Target, an antitoxin from Micrococcales: MVAITTSEARRDLFGLIERVNLDQTEVEITSKRGSAVLMSKDEYDSLVETSYLLRSPENARRLLSAMEQARAGDVVEHELLES

Starting nanobody, numbered sequentially along the chain: QVQLQESGGGLVQAGSSLRLACAATGSIFGINIVGWYRQAPGKQRGMVAIITGLGNTNYADSVKGRFTISRDNAKNTVYLQMNSLKPEDTATYYCHALKLPRRRRPGGYTEYWGQGTQVTVSS

This is the structural model for those sequences.
Amino acid sequence: MVAITTSEARRDLFGLIERVNLDQTEVEITSKRGSAVLMSKDEYDSLVETSYLLRSPENARRLLSAMEQARAGDVVEHELLES
Amino acid sequence: QVQLQESGGGLVQAGSSLRLACAATGSIFGINIVGWYRQAPGKQRGMVAIITGLGNTNYADSVKGRFTISRDNAKNTVYLQMNSLKPEDTATYYCHALKLPRRRRPGGYTEYWGQGTQVTVSS
Repeated sequence: MVAITTSEARRDLFGLIERVNLDQTEVEITSKRGSAVLMSKDEYDSLVETSYLLRSPENARRLLSAMEQARAGDVVEHELLES
Repeated sequence: QVQLQESGGGLVQAGSSLRLACAATGSIFGINIVGWYRQAPGKQRGMVAIITGLGNTNYADSVKGRFTISRDNAKNTVYLQMNSLKPEDTATYYCHALKLPRRRRPGGYTEYWGQGTQVTVSS
């Protein structure tokens, strides 16, 4: 993960927002008060949804089974996103 | 692109512990699911443990209470701590990473596999 200072982030905040949304990459913003991660809202929502779904052992089994079933084809995204 | 490299396998006696490491090139922070799978000769590859980007874990019933998956984002590494090893844990262990697309559509996921590390548990 690329790391930048708060001064660097402040200098080009709009460009950082555009970059993380276009590239779907994360940027660490460092300071003496601690560090933060800048990421797109879409990527964050994907991580949250995945974590929520896999709190259930049943959903975890369903997800893994769907991945195995579709390993020979291009349908995994469709089945993974059903709940 | 993400490349995965496993390490930490070996030959140990039953009851021993091992810690597997899966080092990634590139950030694993945005990877939706990272996990460990294993395959013994003549068996299908099966899930051992998975961890999500936000730290939720799931384990196969056969390893619950004995194995612990964890991640270190600063080192781009996922670990599998294997305690109380049994001969039936003998297998090739593979690291796996799954990145889901932003949109909720099928066919857009990306997965990465390591080359595997051998774990052999003798009685």

Every structure here is computed, and every verdict on binding rests on how those modelled interfaces are rated, not on measurement.

## Trial 1

Q: The starting nanobody is the first template, the design to beat. What follows from N to A at position 32 (CDR1) with P to S at position 106 (CDR3)?

A: The variant ranks worse and cannot be placed reliably. Binder N32 hydrogen-bonds to target S46 and T50, which alanine's methyl cannot do, whereas P106 only grazes target H78 and E79. Losing the amide is the likelier cause, though neither mutation is isolated.

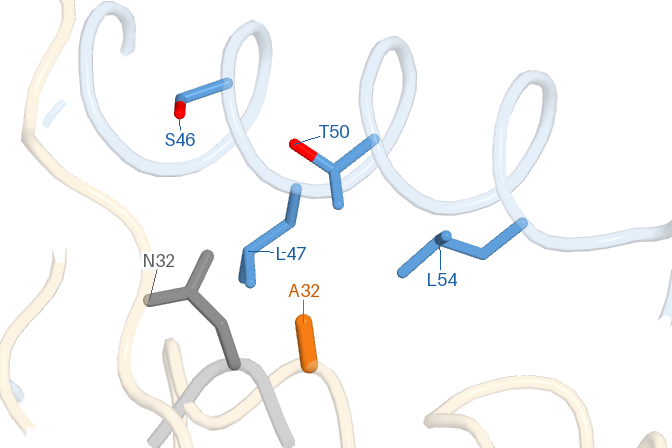
N to A at position 32 near target S46, L47 and T50, with the old side chain gray, the new one orange and target residues blue. Only one of the repeated predictions is pictured each time, with dashes for its possible hydrogen bonds; the text follows the consensus of the predictions, so the two can differ.

## Trial 2

Q: What about P to L at position 106?

A: The mutation is predicted to be neutral. Leucine gives up proline's faint contact with target H78 and E79, suggesting that it contributes little.

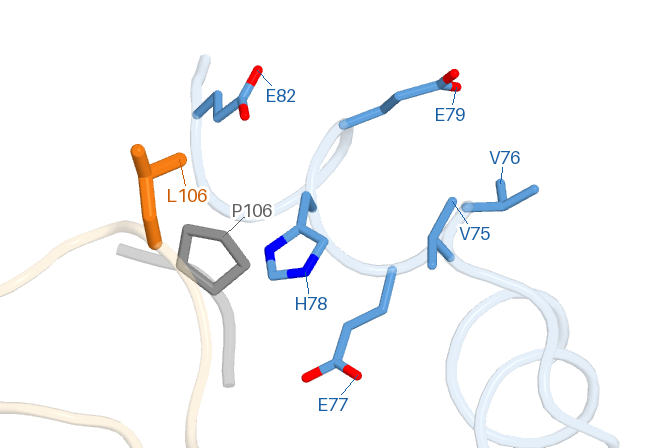
P to L at position 106, near target E77, H78 and E79.

## Trial 3

Q: How does I to R at position 31 (CDR1) fare with R to L at position 104 (CDR3)?

A: The calculation disfavors the pair and finds no dependable pose. In the template, I31 merely brushes target L47 and R104 has no stable partner, so the contacts do not explain the loss.

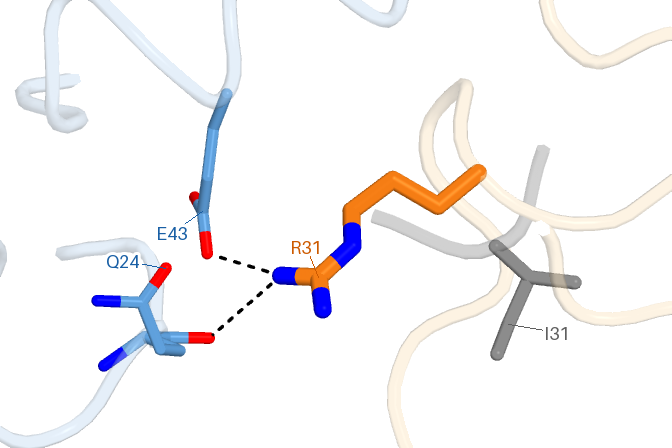
I to R at position 31, with target Q24 and E43.

## Trial 4

Q: What does H to R at position 96 in CDR3 do?

A: The ranking is essentially unchanged, so the template stays. Histidine skims target M67, while arginine forms a salt bridge with target E68 but lies near the like-charged R71. Binder Y109 gains a hydrogen bond to the target M67 backbone, and binder M47 loses target L64. Gains and costs may cancel.

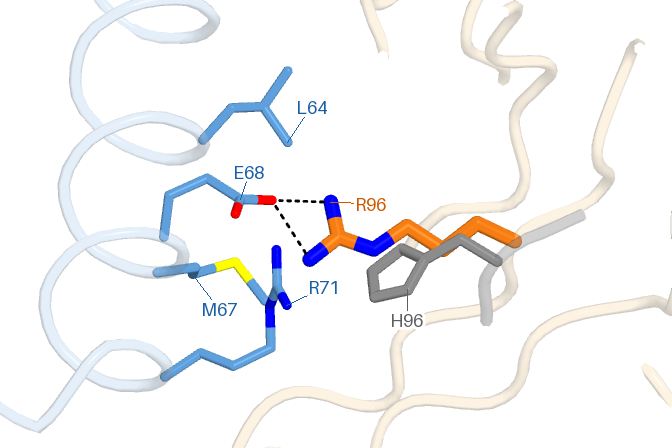
H to R at position 96, near target M67, E68 and R71.

## Trial 5

Q: In CDR2, what comes of T to P at position 52 and L to K at position 54?

A: Together they are predicted to be deleterious, leaving the pose uncertain. Binder T52 hydrogen-bonds to target S51 and touches target L54, while binder L54 rests against target L47, V48 and S51. Proline removes a hydroxyl and constrains the backbone, and lysine brings charge to a largely nonpolar patch. Either could be responsible.

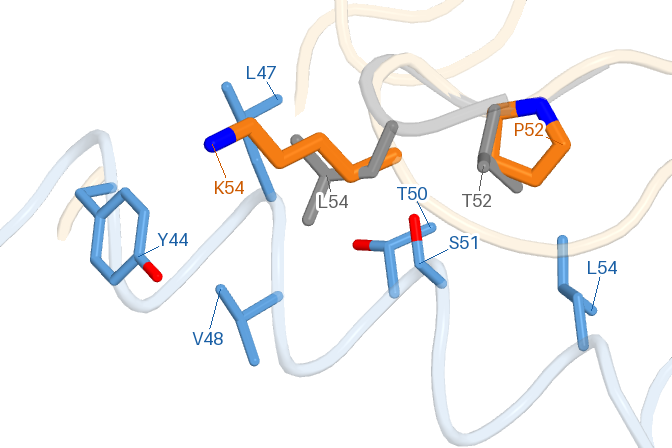
T to P at position 52 and L to K at position 54, overlaid on the template's pose by target L47, V48, S51 and L54.

## Trial 6

Q: How does CDR3 take R to H at position 105 with Y to P at position 109?

A: The variant ranks about level with the template and is set aside. The pose shifts, but neither position holds a steady target contact before or after.

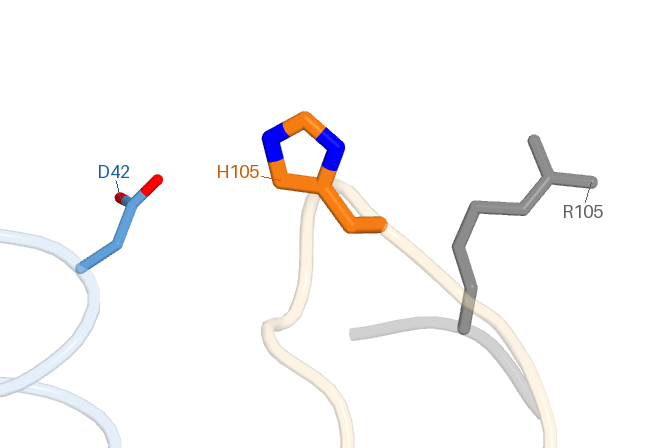
R to H at position 105, with the old binder overlaid on the new pose near target D42.

## Trial 7

Q: What is the effect of R to G at position 102 in CDR3?

A: It ranks better and becomes the template. Arginine lies against target D42, which glycine hardly reaches. However, binder R103 gains a backbone hydrogen bond to D42 and a salt bridge with target E49, and binder R104 now meets D42. Binder G30 loses its backbone hydrogen bond to target E26. Glycine's flexibility plausibly lets its neighbors settle against the acidic surface.

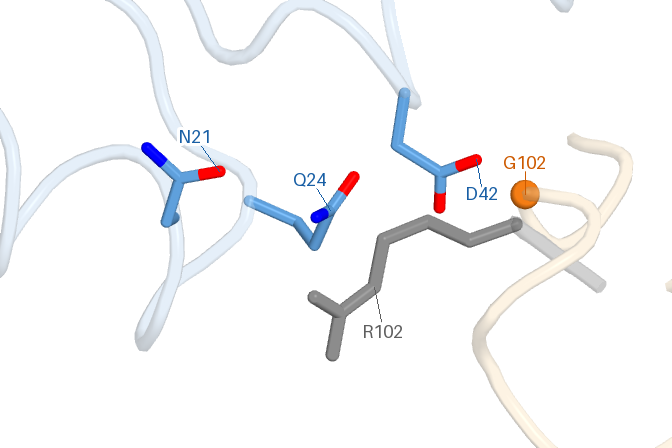
R to G at position 102, near target N21, Q24 and D42.

## Trial 8

Q: What happens with T to S at position 52 and G to A at position 53 in CDR2?

A: The calculation favors the pair, and both are carried forward. Serine keeps threonine's hydrogen bond to target S51 and its contact with target L54. Where glycine only grazes S51, alanine sets a methyl against target L47. Binder I50 also gains target L54 and L64, and binder N56 gains target L54. The loop seems to fit more closely, but the credit cannot be divided.

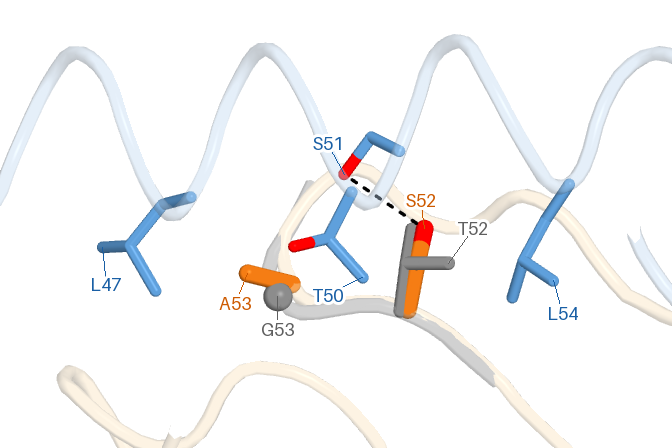
T to S at position 52 and G to A at position 53, beside target L47, S51 and L54.

## Trial 9

Q: What about G to D at position 107 in CDR3?

A: The predicted effect is neutral, and the mutation is not kept. Neither residue engages the target consistently, so the added charge has no evident partner. Binder S27 picks up target M1 without lifting the ranking.

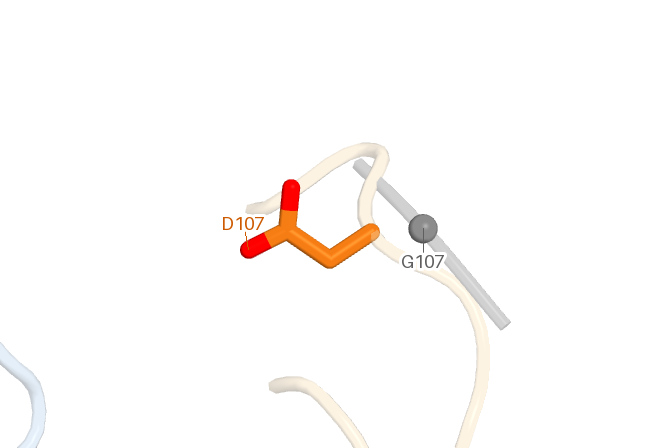
G to D at position 107, with no target residue close enough to draw.

## Trial 10

Q: How do N to Q at position 32 and S to Y at position 52 fare together?

A: They rank far worse, and no trustworthy pose emerges. In the template, N32 hydrogen-bonds to target T50 and to S46, including its backbone, and lies against L47. Binder S52 bonds to target S51. Glutamine's extra length could misplace the amide, and tyrosine's ring could crowd the target helix. The trial cannot separate these possibilities.

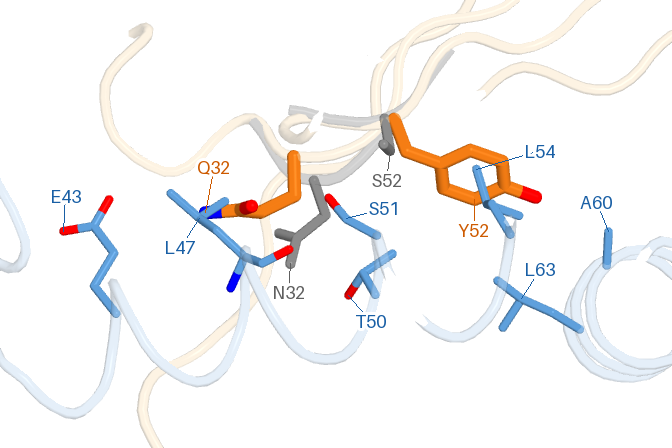
N to Q at position 32 and S to Y at position 52, overlaid on the template's pose by target L47, T50, S51 and L54.

## Trial 11

Q: What does S to E at position 52 do alone?

A: It is disfavored by the calculation. Glutamate preserves serine's hydrogen bond to target S51 and contact with target L54, and binder N56 gains a bond to S51. But binder L54 loses target V48 and its backbone bond to S51, and binder R103 loses its backbone bond to target D42. A longer, charged side chain may keep its own contacts while displacing others.

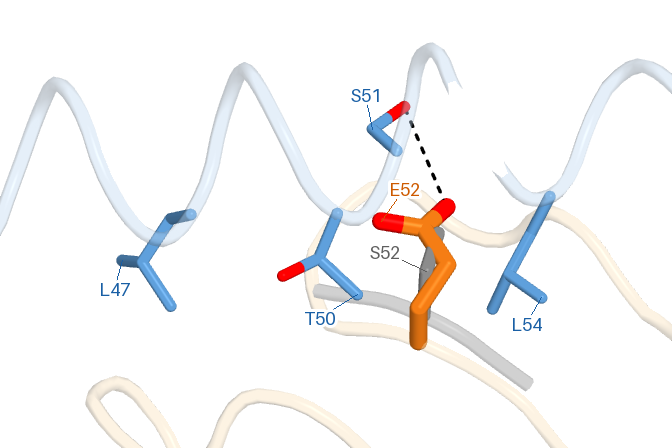
S to E at position 52, beside target T50, S51 and L54.

## Trial 12

Q: What results from R to H at position 105 on its own?

A: The mutation is predicted to be beneficial and joins the template. Both residues lie against target Q24, but with histidine, binder S27 reaches target M1 and binder L100 makes a backbone hydrogen bond to target S46. The compact ring may help the loop seat. Trial 6 differs in both template and accompanying mutation, so context probably matters.

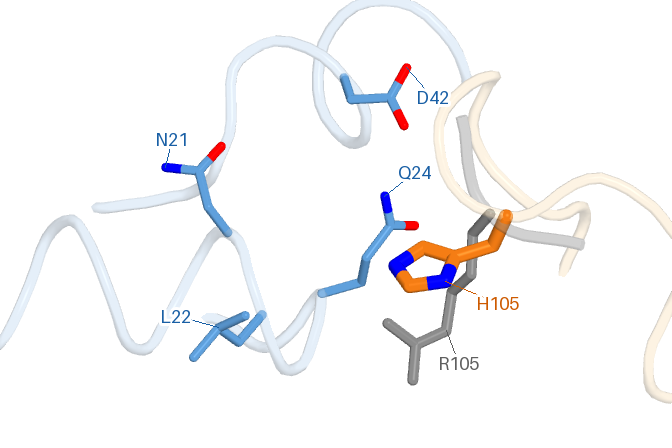
R to H at position 105, near target L22, Q24 and D42.

## Trial 13

Q: How does S to P at position 27 in CDR1 compare?

A: This variant ranks worse. Proline touches target M1 just as serine does. Binder K99 gains a salt bridge with target E26, while binder L100 loses its backbone bond to target S46. Proline may restrict CDR1 unhelpfully, but the contacts offer no clear explanation.

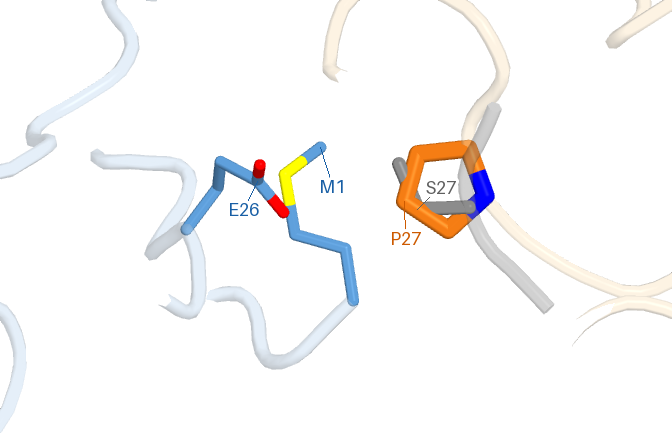
S to P at position 27, near target M1 and E26.

## Trial 14

Q: What follows from L to F at position 54 with R to P at position 104?

A: The prediction is deleterious. Phenylalanine adds target L47 to leucine's contacts with V48 and S51, but lacks the backbone bond to S51, a residue that binder N56 now bonds to. Proline, which has no backbone NH, loses arginine's backbone bond and contact with target D42. Binder R103, H105 and F29 also lose interactions with target D42, Q24 and E26, respectively. Disruption of CDR3 is a plausible cause, though phenylalanine may contribute.

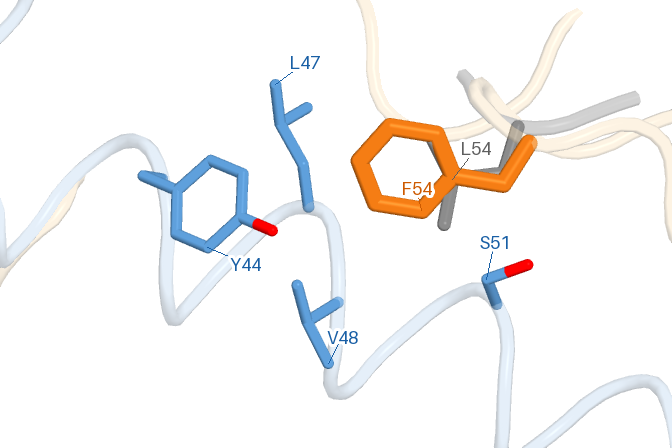
L to F at position 54, beside target L47, V48 and S51.

## Trial 15

Q: What comes of V to M at position 34 (CDR1) with N to Y at position 58 (CDR2)?

A: The pair ranks better, and both enter the template. Asparagine touches only target A60, whereas tyrosine's ring spans the nonpolar P57, A60 and L64. Position 34 makes no lasting target contact with either residue. Binder L100 trades its backbone bond to target S46 for contact with target L80, and binder E111 comes to rest against target R71. Tyrosine offers the more direct explanation, but an indirect effect of methionine remains possible.

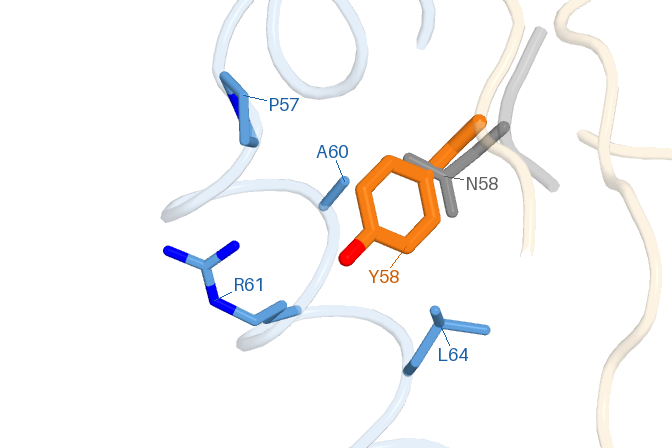
N to Y at position 58, beside target P57, A60 and L64.

## Trial 16

Q: What does L to F at position 100 in CDR3 do?

A: The calculation strongly disfavors it. Leucine nestles against target L80, while phenylalanine meets target L63 instead. Both are hydrophobic, so shape probably matters: the rigid ring may not fit where leucine does.

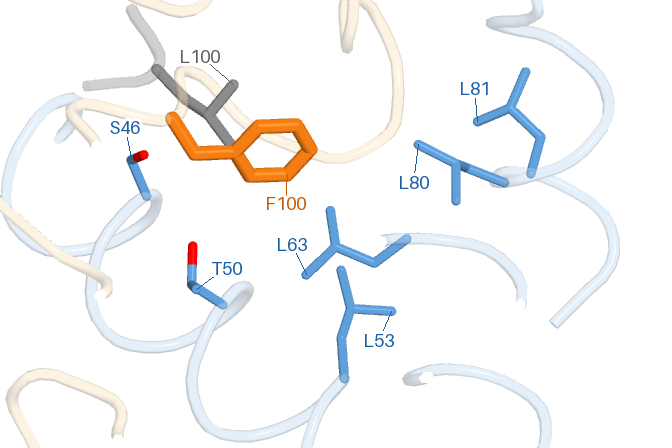
L to F at position 100, among target L53, L63, L80 and L81.

## Trial 17

Q: How does S to V at position 52 fare with H to R at position 105?

A: The variant ranks far worse and has no reliable pose. Valine lacks the hydroxyl that binder S52 offers target S51, and arginine undoes the favored histidine beside target Q24. Earlier templates hold a pose with R105, and with the similarly shaped T52, which points toward the missing hydroxyl without isolating it.

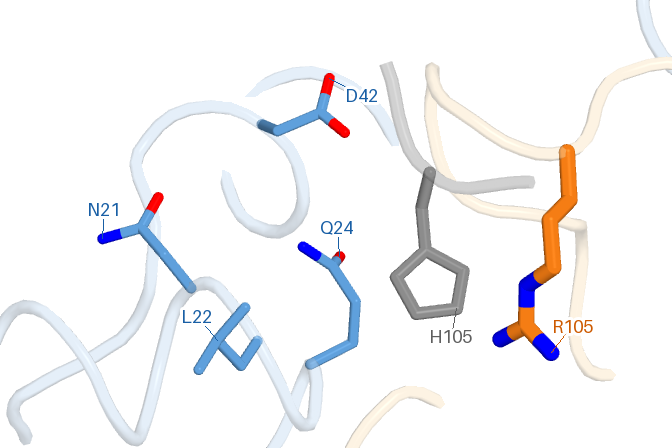
S to V at position 52 and H to R at position 105, overlaid on the template's pose, with target N21, L22, Q24 and D42.

## What the target wants

The best design is the template from trial 15: QVQLQESGGGLVQAGSSLRLACAATGSIFGINIMGWYRQAPGKQRGMVAIISALGNTYYADSVKGRFTISRDNAKNTVYLQMNSLKPEDTATYYCHALKLPGRRHPGGYTEYWGQGTQVTVSS

It carries M34, S52, A53, Y58, G102 and H105 and ranks far better than the start, with a moderately confident predicted interface.

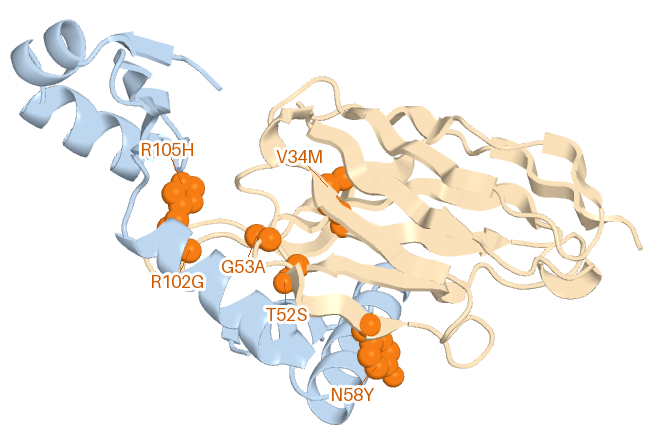
The final complex, with the target pale blue, the binder pale orange and side chains that differ from the start as orange spheres.

The predictions favor small polar side chains against the target's S46 to S51 stretch: the binder's N32 amide for S46 and T50, and its S52 hydroxyl for S51. Around these, they favor nonpolar cover. Binder A53 meets target L47, binder L54 meets V48, and binder I33, M47, I50 and Y58 cover the surface running from target L54 to L64. Binder F29 covers target M1, V37 and M39, though it is never varied.

In CDR3, the predictions favor leucine at 100 against target L80, glycine at 102, histidine at 105 by target Q24, and a backbone at 103 and 104 free to bond with target D42. Binder K99 and E111 supply opposite charges to target E43 and R71. Positions 106 and 107 appear tolerant, and a salt bridge from 96 brings no predicted gain.

The clearest things to avoid are an aromatic ring at 100, glutamate at 52 and proline at 27. On the weaker evidence of paired mutations, the calculation also disfavors replacing N32 or binder L54, proline at 104, and bulky or nonpolar residues at 52.